Sixteen Trials of Side-Chain Swaps in a Helical Minibinder Against PrgE

The target was the type III secretion system protein PrgE from Bacillota, and the sequence used may be only one domain of it. The surface of interest poses a mixed chemical problem. Acidic side chains are spread across it, a few basic ones sit toward one side, and greasy patches lie between them. A binder must therefore bury oily side chains against the patches while placing charges of the right sign beside each charged neighbor. An error in either could cost more than a single contact. The binder was a small helical protein of 82 residues.

Every structure, and every verdict on binding below, was computed from models and not measured, so each should be read as a prediction.

Target sequence: MKYERPQERGNQVNEFSTGTHTGQISKVVKTRSKKGNDMFVLTVTGENEENGVYFLTFGTEYTEANLSYILASIQDNGVDIPDEIDFGFNKDTFYFLTNKDVYIRVEEQDYNGKKRQAIVDFIPVDEYAKDDMFADGITSEDRGK

Starting binder sequence: SEFTEESVKNATDEEVDAMLDEQFAELRAIKMAMKALIDEYDEAEEAGDEEEMKIIRKQLGVYMVKSRGTKRIIIILRRRLQ

Predicted starting complex, target first:
Amino acid sequence: MKYERPQERGNQVNEFSTGTHTGQISKVVKTRSKKGNDMFVLTVTGENEENGVYFLTFGTEYTEANLSYILASIQDNGVDIPDEIDFGFNKDTFYFLTNKDVYIRVEEQDYNGKKRQAIVDFIPVDEYAKDDMFADGITSEDRGK
Amino acid sequence: SEFTEESVKNATDEEVDAMLDEQFAELRAIKMAMKALIDEYDEAEEAGDEEEMKIIRKQLGVYMVKSRGTKRIIIILRRRLQ
């Protein structure tokens, strides 16, 4: 038997690793930020049961750009973006975002002296495809001759 | 399409091994096609050709779906052989 140290029972490998991933917005929660801004909390679930959250804050100078990148990522997963939705902090946007496939970027962040993985961006397919080719998480050790 | 943990459970080790060879070959072919498309995308971007960039993004999306499916199957097959 070749011994390898087990990686069991740790916290679920529910964090995304650093890098780019495919995922699905599995849950949207309506809430408020600490500053009192309207906010959606997007839970993104990965292909390996990873879990991460992204905070979409409304009413800031970055809101339109951040929302547009989410929509571009959804579009690049084969979804037509409807013209009749006024995307913003509203019910139509909430329901539209739910259960949508996306590409994300994850970075390690320092938060109160602790390191955690954070979803920092939603990305288009061209950006994801470039990273996926070189950041493949599947090892081929068993197939290398 | 037929690759689930249940359907693979009954395959012999030799059958699973052959399936893995097929999936890795498919993954290599997908990655080669995507590399060519990324090169074309970079050229279209330099040229400011927005319509070509849009077409290539759609093509990349098709290969991304195939790649994800192939990777999922590889994970299932490897788990079977453990």
């Amino acid at each position: 038997m070749k011994y390898e140290r087990p990686q069991e029972r740790g916290n679920q490998v529910n964090e995304f690793s650093t890098g780019t991933h495919t995922g699905q917005i599995s849950k949207v929660v309506k809430t408020r930020s600490k500053k009192g801004n309207d906010m959606f909390v997007l839970t993104v679930t990965g292909e390996n049961e990873e879990n991460g959250v992204y905070f979409l804050t409304f009413g800031t100078e970055y809101t339109e750009a951040n929302l547009s990148y989410i929509l571009a990522s959804i579009q690049d997963n084969g979804v037509d973006i409807p013209d009749e939705i006024d995307f913003g902090f509203n019910k139509d946007t909430f329901y539209f975002l739910t259960n949508k496939d996306v590409y994300i970027r994850v970075e390690e962040q320092d938060y109160n002296g602790k390191k955690r993985q954070a979803i920092v961006d939603f990305i288009p397919v061209d950006e994801y495809a470039k990273d996926d080719m070189f950041a493949d998480g599947i090892t081929s050790e068993d197939r290398g001759k | 399409s037929e690759f689930t943990e249940e359907s693979v459970k009954n395959a012999t080790d030799e059958e699973v091994d052959a399936m893995l060879d097929e999936q890795f070959a498919e993954l290599r072919a997908i990655k080669m096609a995507m590399k060519a498309l990324i090169d074309e995308y970079d050229e279209a971007e330099e040229a400011g050709d927005e319509e070509e960039m849009k077409i290539i993004r759609k093509q990349l999306g098709v290969y991304m779906v195939k790649s994800r499916g192939t990777k999922r199957i590889i994970i299932i097959l490897r788990r079977r052989l453990q």

On the target, the acidic residues of this surface include E47, D76, D126, D132 and D142. The basic ones include K130, R143 and K145, and the greasy patches are formed largely by V125, A129, M133 and I138. For the starting binder, the model gave no dependable placement on this surface, so the contacts of its side chains could not be read. Each trial was compared with the running best, which at the outset was the starting design.

Trial 1 made the swap R to Q at position 57, in the binder's third helix. Per the model, binding moved downward relative to the running best, which stayed as it was. Neither version had a placement firm enough to show what residue 57 touched. The swap removed a positive charge while keeping a polar side chain, and losing that charge before a largely acidic surface may have contributed.

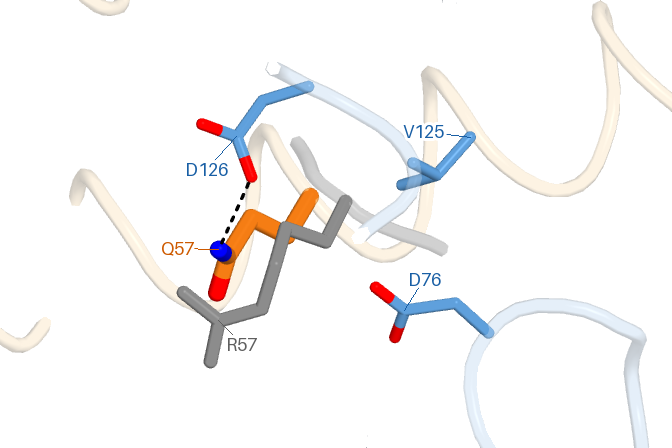
Close-up of R to Q at position 57, with the old side chain in gray, the new one in orange and target residues D76, V125 and D126 in blue. Only one of the repeated predictions is pictured each time, with dashes for its possible hydrogen bonds; the description keeps to bonds found in a majority of the models.

Trial 2 made the swap L to W at position 20, in the second helix. Following it, the binder–target complex showed essentially unchanged predicted binding, and the swap was not carried forward. Tryptophan is much larger than leucine and adds an aromatic ring, but neither version was placed reliably. The contacts therefore could not say whether the added bulk met the target at all.

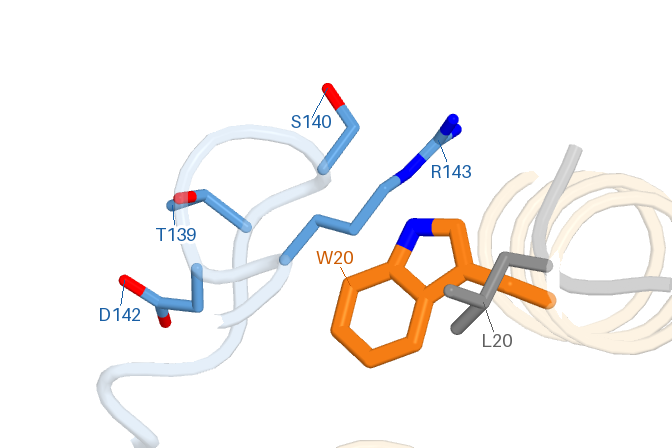
Close-up of L to W at position 20, with target residues T139, S140, D142 and R143.

Trial 3 returned to position 57 with the swap R to L. Basically, it pushed predicted binding downward, and the running best was kept. Again there was no reliable placement before or after, so no contact could be blamed. Leucine is greasy and uncharged, and the loss of arginine's positive charge remained a possible reason.

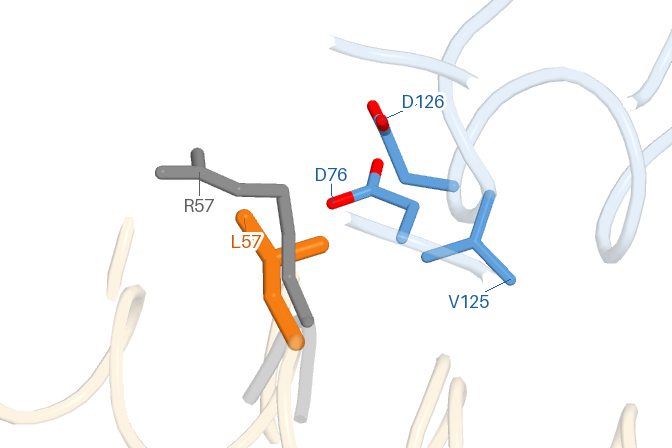
Close-up of R to L at position 57, with target residues D76, V125 and D126.

Trial 4 made the swap M to I at position 34, in the second helix. With it, the binder was predicted to bind the target far better, and the variant became the running best. The old contacts of M34 were unknown, but the new I34 was placed with confidence against the target's M133. Both residues are greasy, so the contact suits this patch. Since methionine is greasy too, the contacts do not show why isoleucine did so much better.

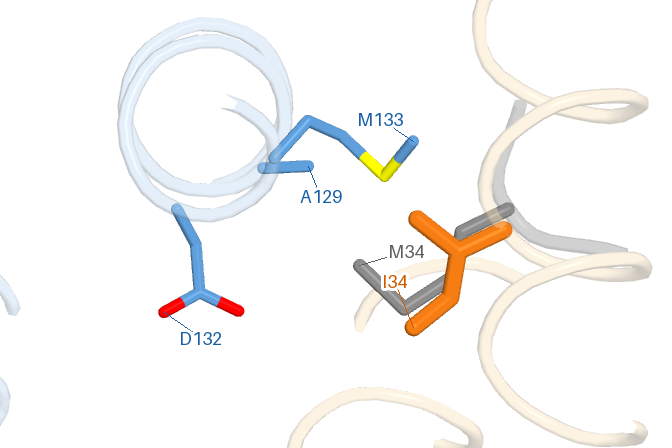
Close-up of M to I at position 34, with target residues A129, D132 and M133.

Trial 5 made the swap K to Y at position 35, next along the same helix. The affinity prediction was a large decline from the running best, and the swap was dropped. K35 had rested against the target's M133, and Y35 did the same, so the listed contact does not account for the drop. Tyrosine lacks lysine's positive charge, which may have mattered near so many acids, but no lost charge pair was seen.

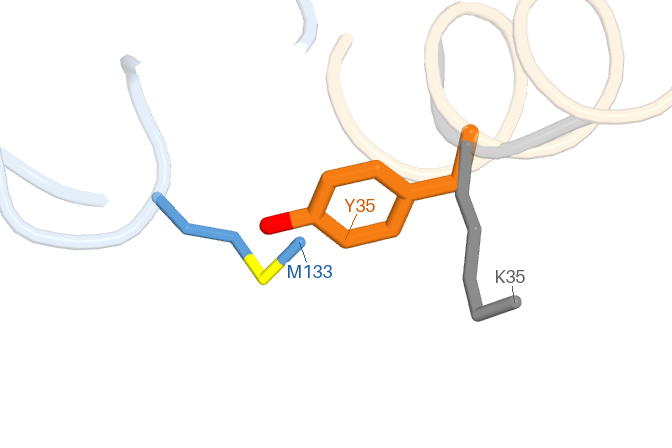
Close-up of K to Y at position 35, with target residue M133.

Trial 6 combined four swaps: L to M at position 27, I to T at position 38, R to L at position 57 and L to F at position 60. Between this variant and the running best, the predicted advantage went heavily to the running best, which was retained. Before the swaps, L27 touched the target's S140, I38 lay against A129 and K130, R57 against D76 and V125, and L60 against V125 and D126. The variant had no dependable placement, so none of these contacts could be confirmed afterward. Threonine's smaller, more polar side chain would be expected to cover the surface by A129 less well, but the four effects cannot be separated.

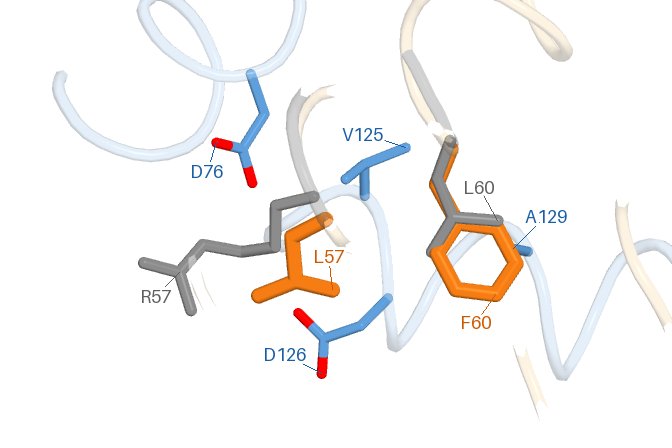
Close-up of R to L at position 57 and L to F at position 60, the variant laid onto the earlier design's pose, with target residues D76, V125, D126 and A129.

Trial 7 also combined four swaps: D to S at position 17, F to Y at position 24, I to Q at position 38 and R to Q at position 78. Per the model, binding moved sharply downward relative to the running best, which was left unchanged. In that design, D17 formed a salt bridge with the target's R143, and R78 formed one with D142. F24 lay over I138, S140 and R143, while I38 covered A129 and K130. The variant was not placed reliably. Serine and glutamine cannot supply the charges of D17 and R78, a likely cost, though the trial does not show which swap did the damage.

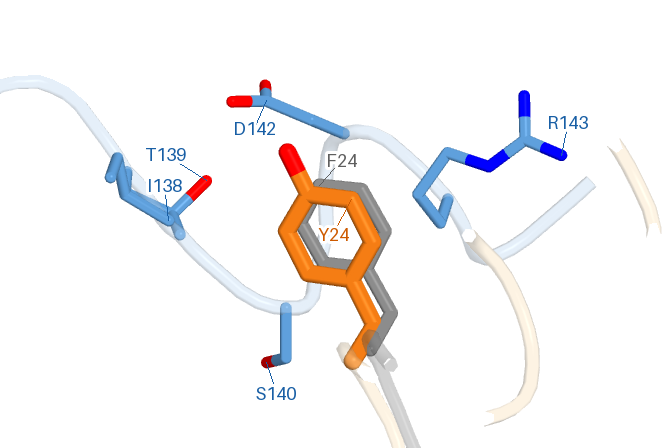
Close-up of F to Y at position 24, with target residues I138, T139, S140, D142 and R143.

Trial 8 made the swap R to E at position 57. Following it, the complex showed severely impaired predicted binding, and the swap was rejected. R57 had sat against the target's D76 and V125, and the variant lost its dependable placement. Glutamate reverses the charge, so repulsion from the nearby aspartate is a reasonable inference.

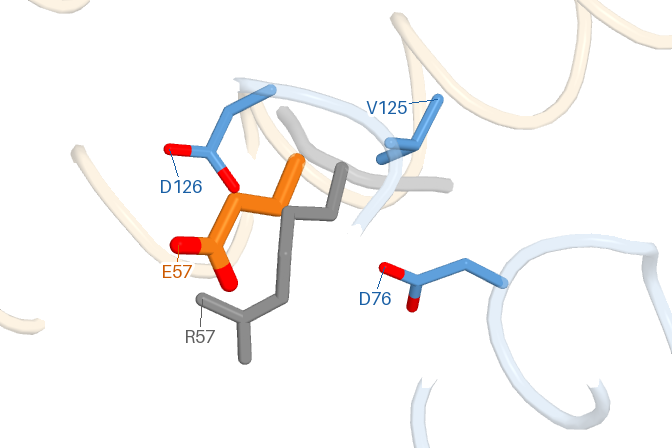
Close-up of R to E at position 57, with target residues D76, V125 and D126.

Trial 9 made the swap K to F at position 31, in the second helix. Basically, it pushed predicted binding far downward, and the lysine was kept. K31 had formed a salt bridge with the target's D136. Phenylalanine is greasy and carries no charge, so it could not replace that pairing, which probably contributed to the loss. The variant had no reliable placement to show what F31 touched instead.

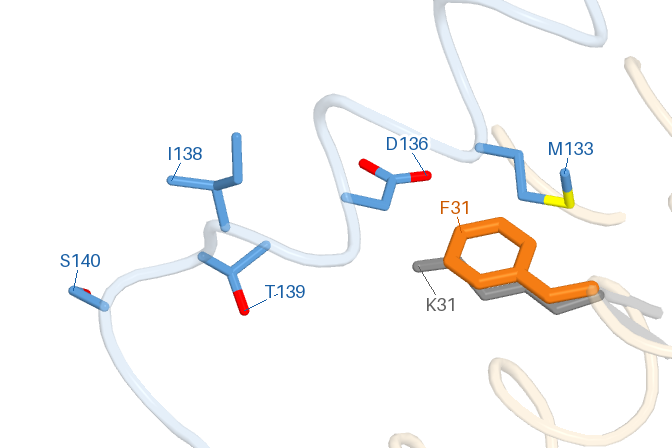
Close-up of K to F at position 31, with target residues M133, D136, I138, T139 and S140.

Trial 10 combined M to A at position 32, E to R at position 45, E to Q at position 50 and S to N at position 67. With all four, the binder was predicted to bind better, and the set was carried forward as the new running best. Positions 32 and 50 had no steady contact with the target before or after. N67 gained a hydrogen bond to the target's D132, which S67 had only grazed, and the unchanged M64 came to rest against D132 as well. R45 arrived close to the target's K130, a like charge and so a possible drawback. Asparagine's longer polar side chain may have helped at position 67, but the gain belongs to the set and cannot be assigned to one swap.

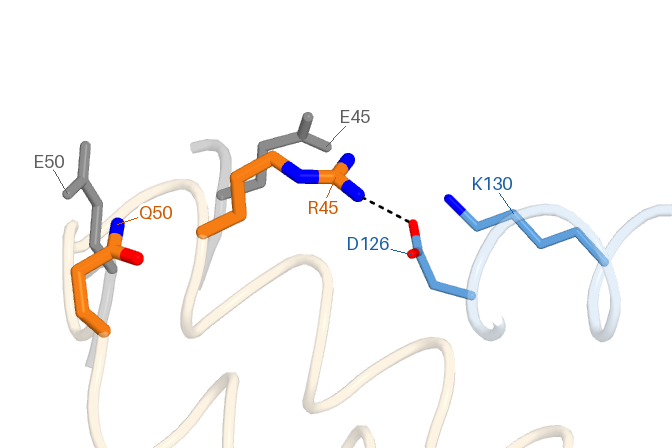
Close-up of E to R at position 45 and E to Q at position 50, with target residues D126 and K130.

Trial 11 made the swap R to N at position 57. The affinity prediction was again a large decline from the running best, so arginine stayed. R57 now formed a salt bridge with the target's D76 and lay against V125. N57 kept the V125 contact and gained both packing and a hydrogen bond at D126, yet lost the salt bridge. The new hydrogen bond evidently did not make up for the loss in the model, perhaps because asparagine has no charge.

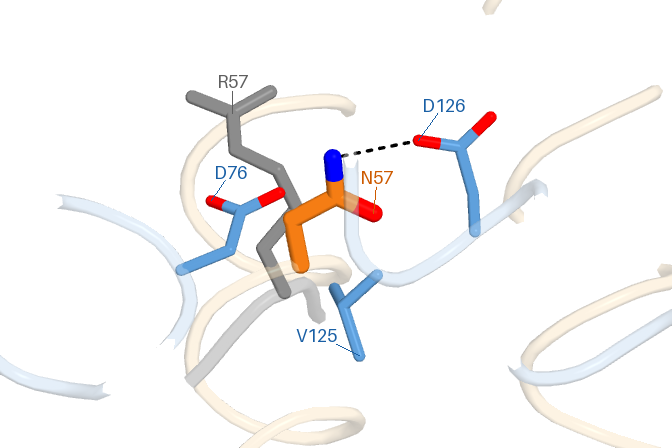
Close-up of R to N at position 57, with target residues D76, V125 and D126.

Trial 12 made the swap R to Q at position 57, now in the improved design. The comparison strongly favored the running best, and the swap was not kept. Q57 still touched the target's V125 and formed a hydrogen bond to D126, but the salt bridge with D76 was gone. Elsewhere, K35 gained contact with M133, while R68 lost its salt bridge with the target's E47. Glutamine is longer than asparagine but equally uncharged, which again points to the missing charge as a likely cause.

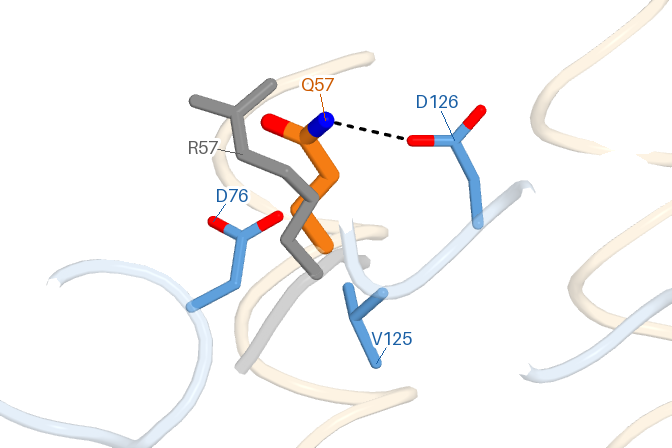
Close-up of R to Q at position 57 in the improved design, with target residues D76, V125 and D126.

Trial 13 made the swap I to L at position 38, in the second helix. Per the model, binding moved upward relative to the running best, and leucine was carried forward. I38 had covered the target's A129 and K130. L38 kept both contacts and added one with D126. The two side chains are equally greasy and similar in size but branch differently, which may have let leucine cover slightly more of the surface.

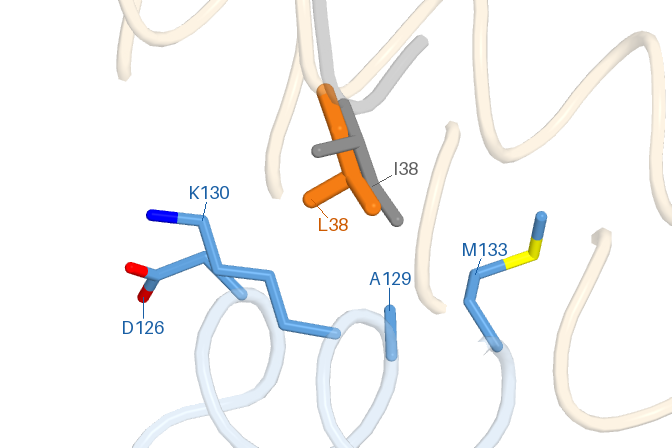
Close-up of I to L at position 38, with target residues D126, A129, K130 and M133.

Trial 14 made the swap R to M at position 57. Following it, the complex showed severely impaired predicted binding, and arginine was retained. The running best had R57 paired with the target's D76 and resting on V125, whereas the variant had no dependable placement. Methionine is long and flexible but uncharged, so it could have offered a greasy contact but not the salt bridge.

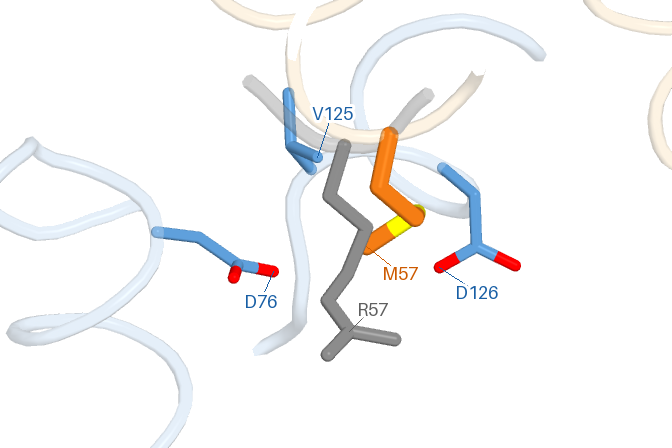
Close-up of R to M at position 57, with target residues D76, V125 and D126.

Trial 15 made the swap R to K at position 28, in the second helix. Basically, it pushed predicted binding nowhere, and the running best stood. R28 had only grazed the target's S140, and K28 made no steady contact. The positive charge was kept and little contact was lost, which fits the flat result.

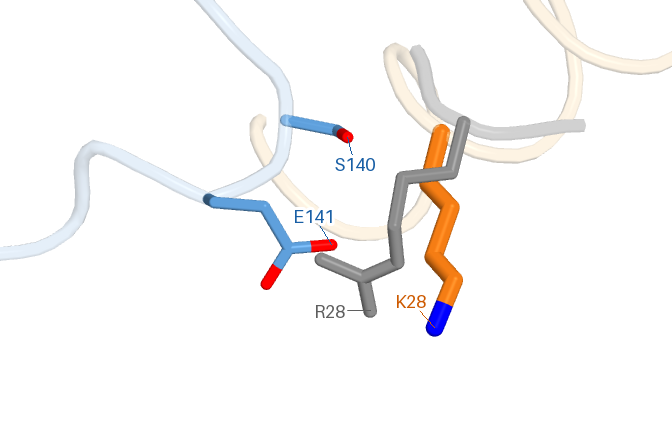
Close-up of R to K at position 28, with target residues S140 and E141.

Trial 16 made the swap M to L at position 19, also in the second helix. With it, the binder was predicted to bind the target no differently, and methionine was kept. Neither side chain made steady contact with the target, and one greasy residue replaced another, so little change would be expected.

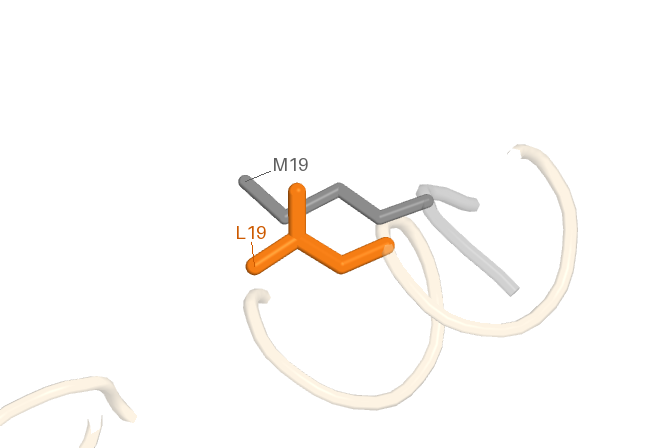
Close-up of M to L at position 19, where no target residue is close enough to be drawn.

The overall best was therefore the variant from trial 13. It carried M to I at position 34, the four swaps of trial 10 and I to L at position 38, and it was predicted to bind far better than the start.

Final binder sequence: SEFTEESVKNATDEEVDAMLDEQFAELRAIKAAIKALLDEYDEAREAGDQEEMKIIRKQLGVYMVKNRGTKRIIIILRRRLQ

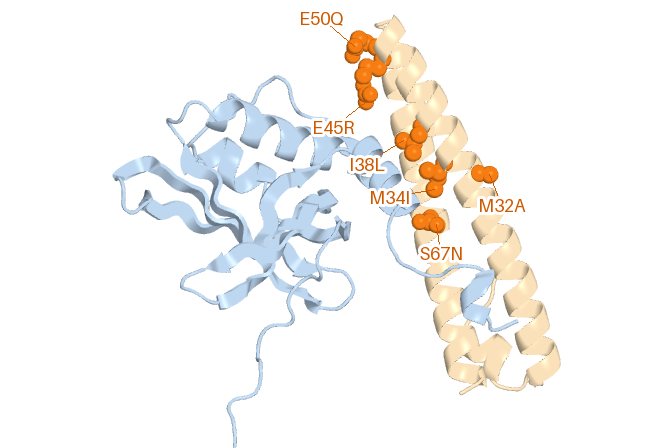
The whole final complex, with the target in pale blue, the binder in pale orange and the side chains that differ from the start as orange spheres.

The predictions favored a binder that matched this target's charges around a greasy core. In the final model, binder residues I34, L38, Y41, L60 and M64 covered the target surface running from V125 to M133, while F24, I74 and I75 gathered around I138. Position 34 favored isoleucine over methionine, and position 38 favored leucine over isoleucine. Polar residues at position 38 appeared only in losing combinations, so the case against them is suggestive.

The clearest requirement was arginine at position 57, beside the target's D76 and V125. Glutamine, leucine, glutamate, asparagine and methionine were all predicted to be worse there, leucine both alone and in a combination. None carries a positive charge, and contact with V125 or a hydrogen bond to D126 did not compensate. Position 31 also favored lysine over phenylalanine; in the final model K31 paired with the target's D132. R45, R68, K71 and R78 met other target acids, at D126, E47, D132 and D142 respectively. Near the target's R143 and K145 the need reversed, and the binder's acidic D17 and D21 faced them. Most of these pairings were not tested by single swaps, so their importance is inferred from contacts.

For this target, then, the predictions favor greasy side chains over the central patch, positive charge opposite its acids and negative charge by its basic corner. They advise against removing the charge at positions 31 and 57, and against tyrosine at position 35, though the contacts left that last result unexplained. Positions 19 and 28 tolerated conservative swaps, which makes them less promising places to seek a gain.